Q: The target is a bacterial protein of the VOC family, and the binder is a 65-residue minibinder.

Target sequence: MQGKGVMPSLTVNNLQQSLDFFGGLGFEVEDRWEDKGVLLGAMLKAGDARLGLSQDDGKKGRDRTKGVGLRIYIEAADDIDQVAARAKAAGIALTSEPHDTEWGARAFEVTEPSGFLLTIASPASR

Starting binder: SKADELFDRIMFSLDILGVKPTSFTAFVPESEVDEYRALIPELLERLRERGITELSIEPSPASNQ

Co-folded model of the target and the binder:
């Protein structure tokens, strides 16, 4: 198999809050889905990076922990310090500040409001 | 065709997101908005059995790069 990438679909606690979060990271809405004015889901992109978000409908217990055992690593060609600065200006709290990794990338960490862990990093320079 | 491409995009999103909407909005480059909007009647007819009764085409907020 010659895979070309992965596209995660995340079930989130508050879809508008998650849309604002990913907007602060530089994602754009590609599609949105509603029912009688109620937002149900969206597809997002940032360049070639794509992901889906869906509103937790409460059928499996709305308070269940999300993102257990999952970290999403997003590789970006941008200046990582600038991405982090824009995220902070949008009100996003970083769980780690931009730093140099041992494998030659620049990276920072954030947590999506529902609990999904993210790393935003430059390409490795090895 | 553009109609087939947008239909496939809609069906993919329904499957991946696992939602049951009545309304769908696609964001497209501003230069393509009119072309996609012309497809709405055909697409709504094809989407009726999926429960979708409203389809909107809007310019992407960042379509101007």
């Amino acid at each position: 198999m010659q895979g070309k990438g992965v596209m995660p679909s995340l079930t989130v606690n508050n879809l508008q809050q998650s849309l604002d979060f990913f907007g602060g990271l530089g994602f754009e809405v590609e599609d949105r889905w509603e029912d009688k004015g109620v937002l149900l889901g969206a597809m997002l992109k940032a360049g070639d990076a794509r992901l889906g978000l869906s509103q937790d409908d409460g059928k499996k217990g709305r308070d269940r922990t999300k993102g257990v055992g999952l970290r999403i690593y997003i590789e970006a060609a941008d200046d990582i310090d600038q991405v982090a600065a824009r995220a902070k200006a949008a009100g996003i709290a970083l769980t780690s500040e931009p730093h140099d990794t041992e494998w030659g990338a620049r990276a920072f960490e954030v947590t999506e409001p529902s609990g999904f862990l993210l790393t935003i990093a430059s390409p490795a320079s090895r | 065709s553009k109609a087939d491409e947008l239909f496939d995009r809609i069906m993919f999103s329904l499957d991946i997101l696992g939602v049951k909407p009545t309304s769908f909005t696609a964001f497209v480059p501003e230069s393509e908005v009119d072309e996609y909007r012309a497809l709405i009647p055909e697409l709504l007819e094809r989407l009726r059995e999926r429960g979708i009764t409203e389809l909107s085409i809007e310019p992407s907020p960042a379509s101007n790069q």

What is the site like?

A: It centres on an exposed target strand running from E28 to D35. The binder's first strand pairs with it backbone to backbone, while the binder's first helix lies against target residues including D31, W33 and M43. All the structures and binding changes here come from computation, not measurement. Each mutant is compared with the reference, the best binder up to that point.

Q: Consider L17T in the binder's first helix. Does it raise, lower, or preserve predicted binding?

A: Raises it. The leucine touches the target's W33, G41, A42, M43, G52 and L53, whereas the smaller threonine keeps only W33. Binder R9 also settles against target D31. The contacts do not readily explain the gain, though leucine may fit this patch awkwardly. L17T enters the reference.

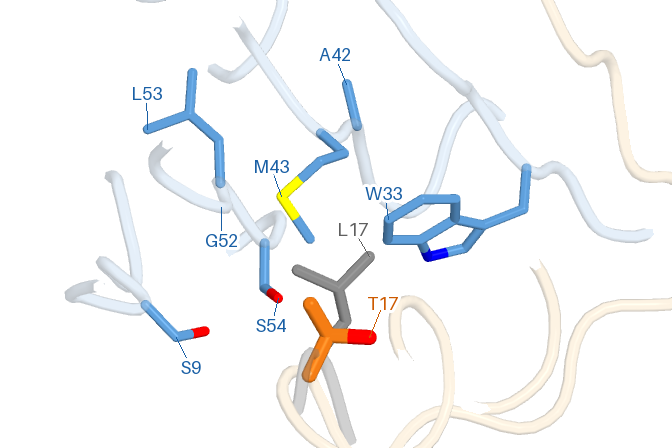
Binder L17T near target W33, M43 and G52, with the old side chain gray, the new one orange and target residues blue. In every panel, a dashed line is a polar contact in that particular model; a bond that most other predictions lack is treated as absent in the text.

Q: If S13T and F24K were the only differences from the reference, would binding remain the same?

A: No, it is predicted to fall sharply. Binder S13 hydrogen-bonds to target D31, and both S13 and F24 rest on target W33. The mutant cannot be placed reliably, so its contacts are unknown. Losing an aromatic partner for W33 could be costly, but either mutation may be responsible.

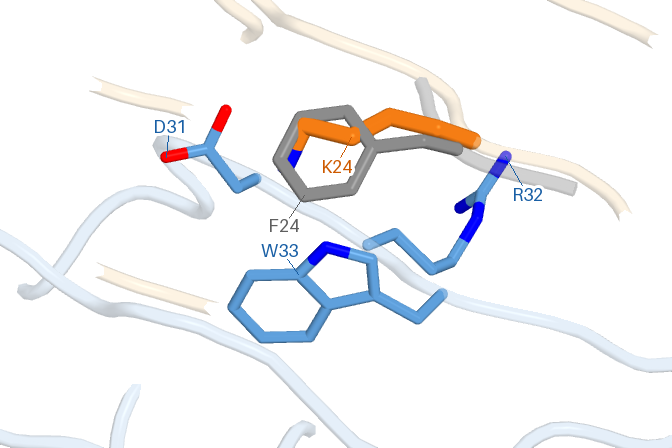
Binder F24K beside target D31, R32 and W33.

Q: Are F27Y and A62V together likely to strengthen binding?

A: No, the prediction is about neutral. Like phenylalanine, tyrosine lies against the target's V29, E30 and R32 and keeps the backbone pairing with E30, its hydroxyl finding no partner on the target. Binder position 62 only grazes target E28 either way. Neither mutation is kept.

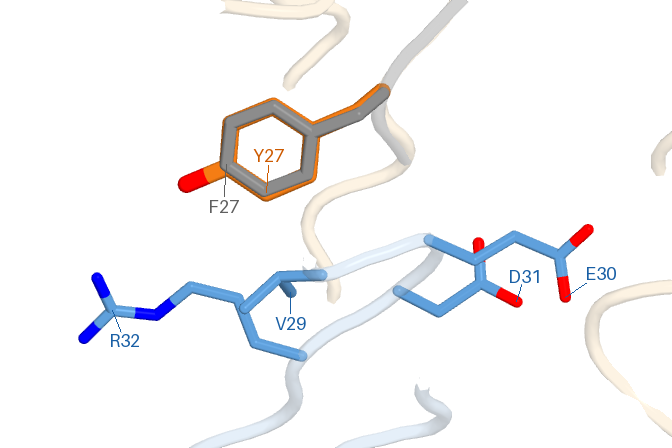
Binder F27Y beside target V29, E30 and R32.

Q: Give a verdict on R9W with A26E: tighter, looser, or the same?

A: Much looser in the prediction, with no trustworthy bound arrangement. Binder R9 forms a salt bridge with target D31 and a hydrogen bond to the backbone of E30. Tryptophan removes that positive charge, while A26E puts a negative one near the same acids. Both changes could plausibly hurt.

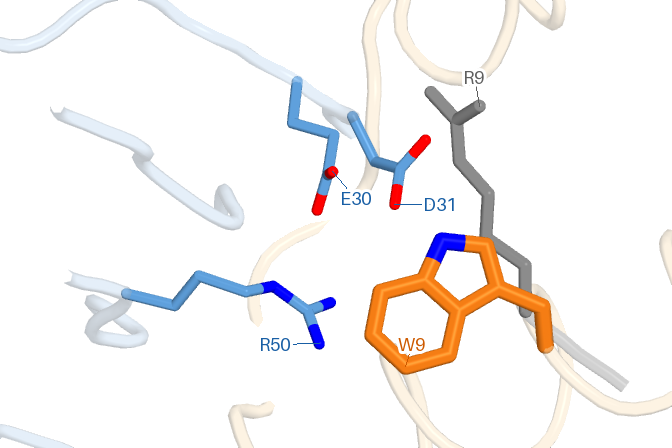
Binder R9W near target E30, D31 and R50, with the mutant laid onto the reference's pose.

Q: Consider S13Y. Does it raise, lower, or preserve predicted binding?

A: Lowers it greatly. Serine reaches the target's D31 and W33; tyrosine keeps those, touches M43 and adds hydrogen bonds to E30 and R50. Meanwhile, binder R9 stops packing against target D31, and binder P21 leaves target E34. Those small losses hardly account for such a drop, so richer contacts are no guarantee. The reference is unchanged.

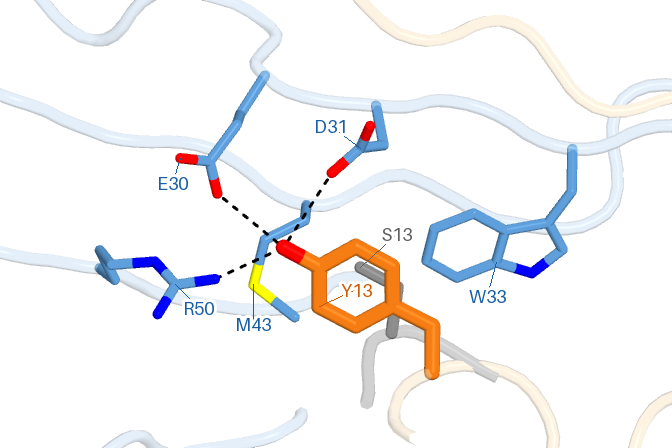
Binder S13Y among target E30, D31, W33, M43 and R50.

Q: If V19A and F27K were the only differences, would binding remain the same?

A: No, it is predicted to increase. Alanine still touches target W33, as valine does. Lysine gives up the ring's packing and sits near the like-charged target R32, but keeps the backbone pairing with E30. Binder E58 gains a salt bridge to R32, which may help, though neither mutation can be credited separately. Both join the reference.

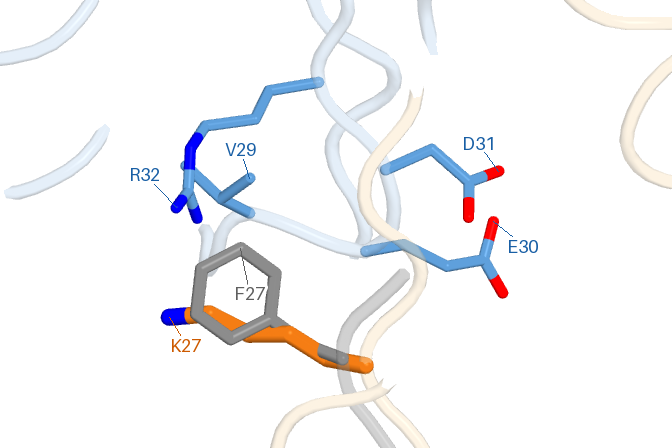
Binder F27K beside target V29, E30 and R32.

Q: Is R9H likely to strengthen binding?

A: No, it is predicted to weaken it. Histidine still touches the target's E30 and D31, but a hydrogen bond to D31 replaces the salt bridge, and the bond to the E30 backbone disappears. Binder F12 also loses target M43. A shorter, mostly neutral side chain probably serves this acidic patch less well, so arginine stays.

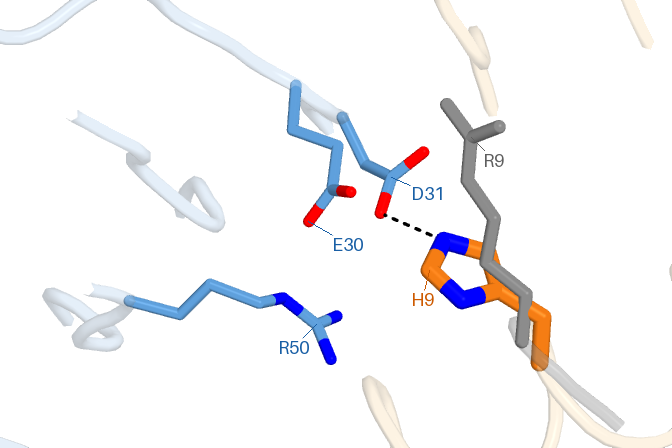
Binder R9H near target E30, D31 and R50.

Q: What is the verdict on I16E with E58K: tighter, looser, or the same?

A: Looser, as modelled. Binder I16 lies against target M43, and its backbone hydrogen-bonds to target S9; binder E58 pairs with target R32. Neither replacement holds a lasting contact. Glutamate is a poor match for greasy methionine, and lysine would repel arginine, so either could contribute.

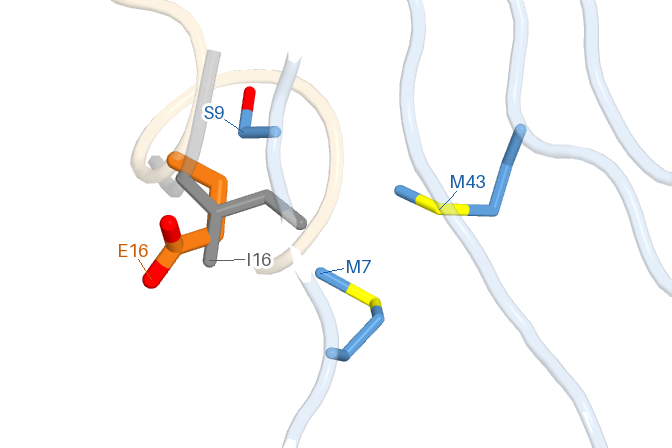
Binder I16E near target M7, S9 and M43.

Q: Consider S13E with P21E. Do they raise, lower, or preserve predicted binding?

A: They lower it greatly. Glutamate 13 gains a salt bridge to target R50, but sits close to the negative E30 and D31, where serine offers a hydrogen bond. Glutamate 21 extends proline's contacts with target W33 and E34 to D35 and L40. Binder T22 also loses its bond to D35. Adding acids along an acidic strand probably outweighs the new contacts.

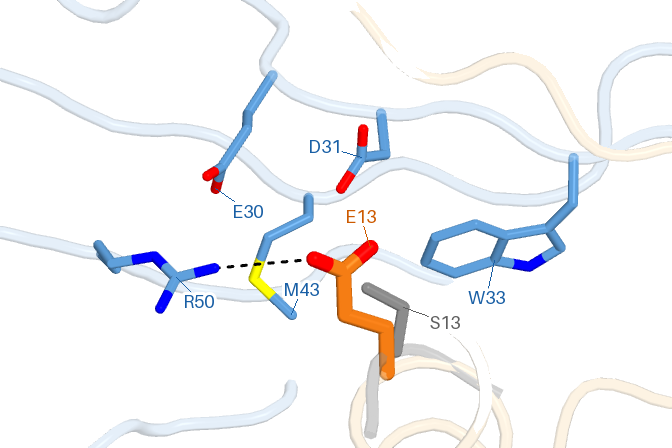
Binder S13E among target E30, D31, W33 and R50.

Q: If R9D were the only difference, would binding remain the same?

A: No, it is expected to decrease. Aspartate finds a salt bridge with target R50, but replaces arginine's attraction to the E30 and D31 patch with like-charge repulsion. Binder F12 again loses target M43. The acids appear to matter more here than R50 does.

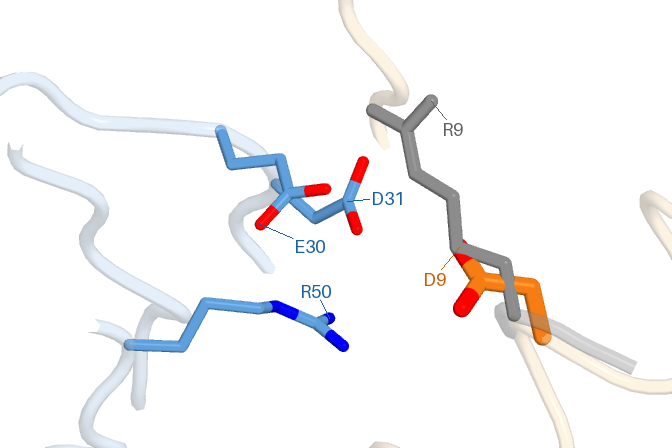
Binder R9D near target E30, D31 and R50.

Q: Is the pairing of R9L and T17Y likely to strengthen binding?

A: No, predicted binding is far weaker. Leucine loses arginine's polar bonds and only brushes the target's D31 and R50. Tyrosine reaches beyond threonine's W33 contact to target S9, M43 and G52, hydrogen-bonding to the G52 backbone. Bulk at 17 may be unwelcome, as with the original leucine, but the lost arginine confounds that reading.

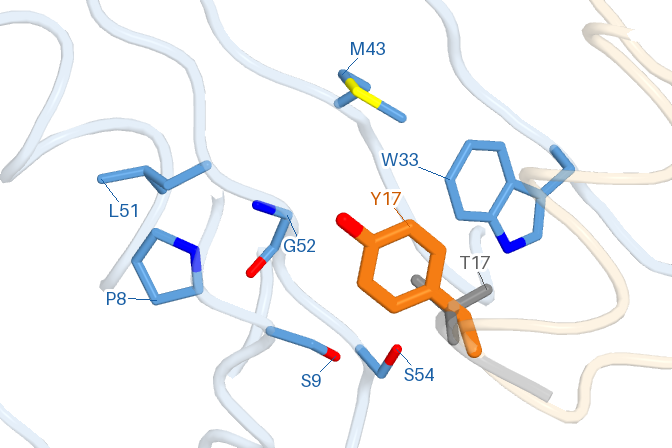
Binder T17Y near target S9, W33, M43 and G52.

Q: Give a verdict on K27P with E58Y: tighter, looser, or the same?

A: Far looser, by prediction. Proline still touches target E30, but it has no backbone NH to donate, and lysine's strand pairing with E30 is lost. Tyrosine 58 trades the salt bridge with target R32 for a hydrogen bond, and binder R9 loses the E30 backbone. Broken strand pairing is a plausible cause, though it is not isolated.

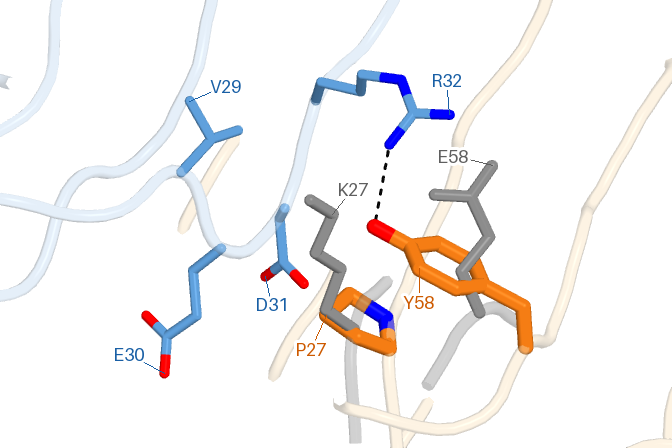
Binder K27P and E58Y with target V29, E30, D31 and R32.

Q: Consider I16A with K27F. Do they raise, lower, or preserve predicted binding?

A: They roughly preserve it. Alanine loses isoleucine's contacts with the target's M43 and S9, merely skimming S9 and M7. Phenylalanine restores packing on target V29, E30 and R32 and retains the backbone pairing, while the salt bridge from binder E58 disappears. Gains and losses may cancel, and the reference keeps I16 and K27.

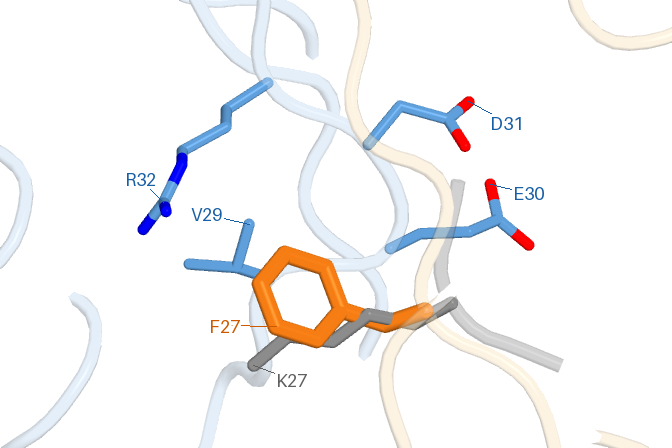
Binder K27F beside target V29, E30 and R32.

Q: If R9K and P21Y were the only differences, would binding remain the same?

A: No, it is predicted to drop steeply. Lysine forms salt bridges with target E30 and D31, but lacks arginine's packing and its bond to the E30 backbone. Tyrosine keeps proline's contact with target W33 but loses E34, and binder I16 replaces L14 against W33. Charge alone may not suffice at 9, or the loop may need its rigid proline.

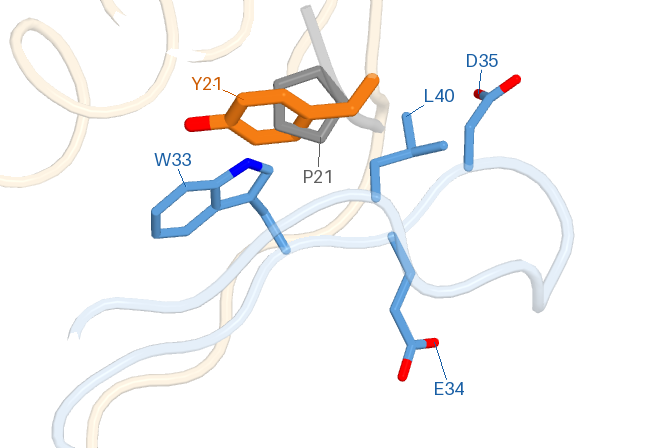
Binder P21Y near target W33, E34, D35 and L40.

Q: Are S13Y and F24Y together likely to strengthen binding?

A: Yes, the prediction is stronger. Tyrosine 13 gives up serine's hydrogen bond to target D31, bonds to E30 and R50, and lies against W33 and M43. Tyrosine 24 keeps phenylalanine's packing on D31 and W33 and adds its own hydrogen bond to D31, as does the backbone of binder K27. Binder R9 loses its bond to the E30 backbone.

The tyrosines may be complementary, with Y24 taking over as a partner for D31. However, F24Y is not tested alone, and the earlier S13Y mutant also lacks V19A and F27K, so the reason for the reversal is uncertain. Both tyrosines enter the reference.

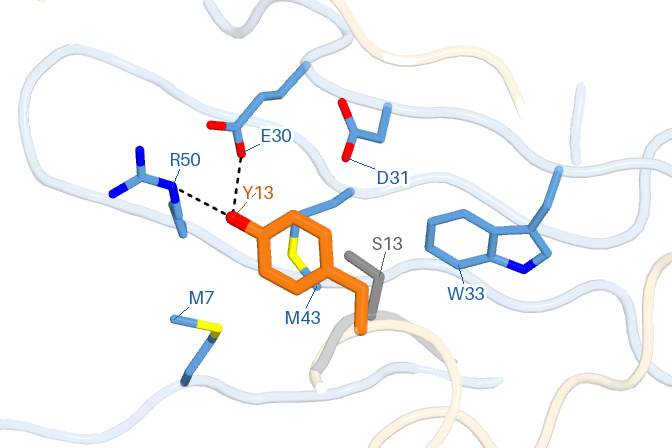
Binder S13Y among target E30, D31, W33, M43 and R50.

Q: What is the verdict on P61I: tighter, looser, or the same?

A: About the same in the prediction. Proline only grazes target E28, and isoleucine makes no persistent contact. This loop position seems too peripheral to matter much, and P61 stays.

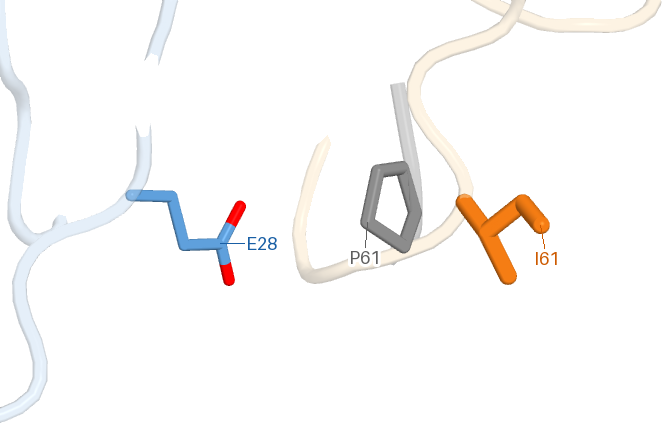
Binder P61I near target E28.

Q: Consider Y24W with P61Y. Do they raise, lower, or preserve predicted binding?

A: They lower it. Tryptophan keeps tyrosine's hydrogen bond to target D31 and its packing on D31 and W33, while tyrosine 61 loses the faint E28 contact. Elsewhere, binder L14, P21 and K27 lose contacts with target W33, E34 and D31, respectively. The larger ring at 24 may displace its neighbours, though P61Y could contribute. Neither is kept.

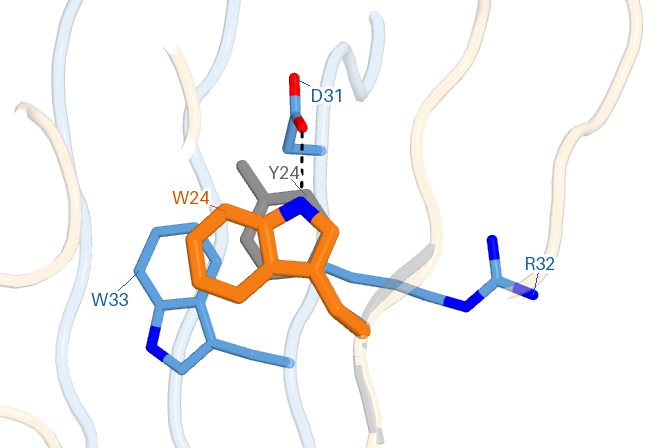
Binder Y24W beside target D31, R32 and W33.

Q: Which design is best overall?

A: The one carrying S13Y, L17T, V19A, F24Y and F27K. Its predicted binding is far better than the starting binder's, and its interface is modelled with confidence.

Final binder: SKADELFDRIMFYLDITGAKPTSYTAKVPESEVDEYRALIPELLERLRERGITELSIEPSPASNQ

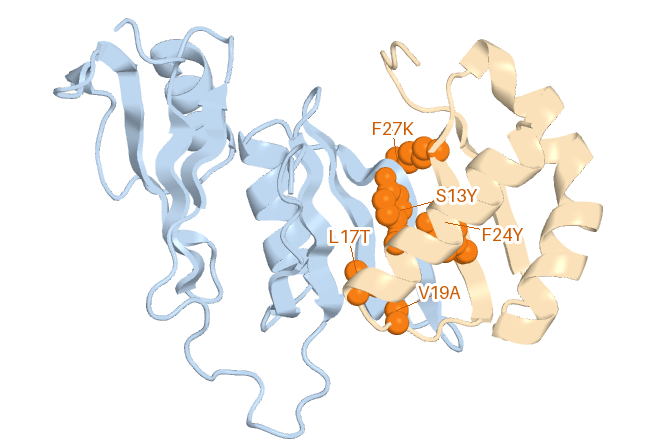
The final complex, with the target pale blue, the binder pale orange and side chains that differ from the start as orange spheres.

Q: What does this target want from a binder?

A: The predictions favor an unbroken strand pairing, with binder T22, S23, T25 and K27 bonding to the backbone of target E34, R32 and E30. Position 27 accommodates lysine or an aromatic ring, while proline disrupts the pairing.

At the target's acidic E30 and D31, they favor arginine at binder position 9, since every mutant replacing it fares worse. Tyrosines at 13 and 24 combine hydrogen bonds to this patch with packing on target W33, but Y13 is favored only alongside Y24, A19 and K27.

Around W33, the favored design has L14, P21 and small side chains at 17 and 19. Hydrophobic F12 and I16 cover target M7, I16 also meets M43, and acidic E58 complements target R32. Positions 61 and 62 appear to offer little.

The predictions argue against adding acids near the target's acidic strand, even to reach R50, and suggest caution with extra bulk at 17, 21 or 24. More contacts do not by themselves mean tighter predicted binding.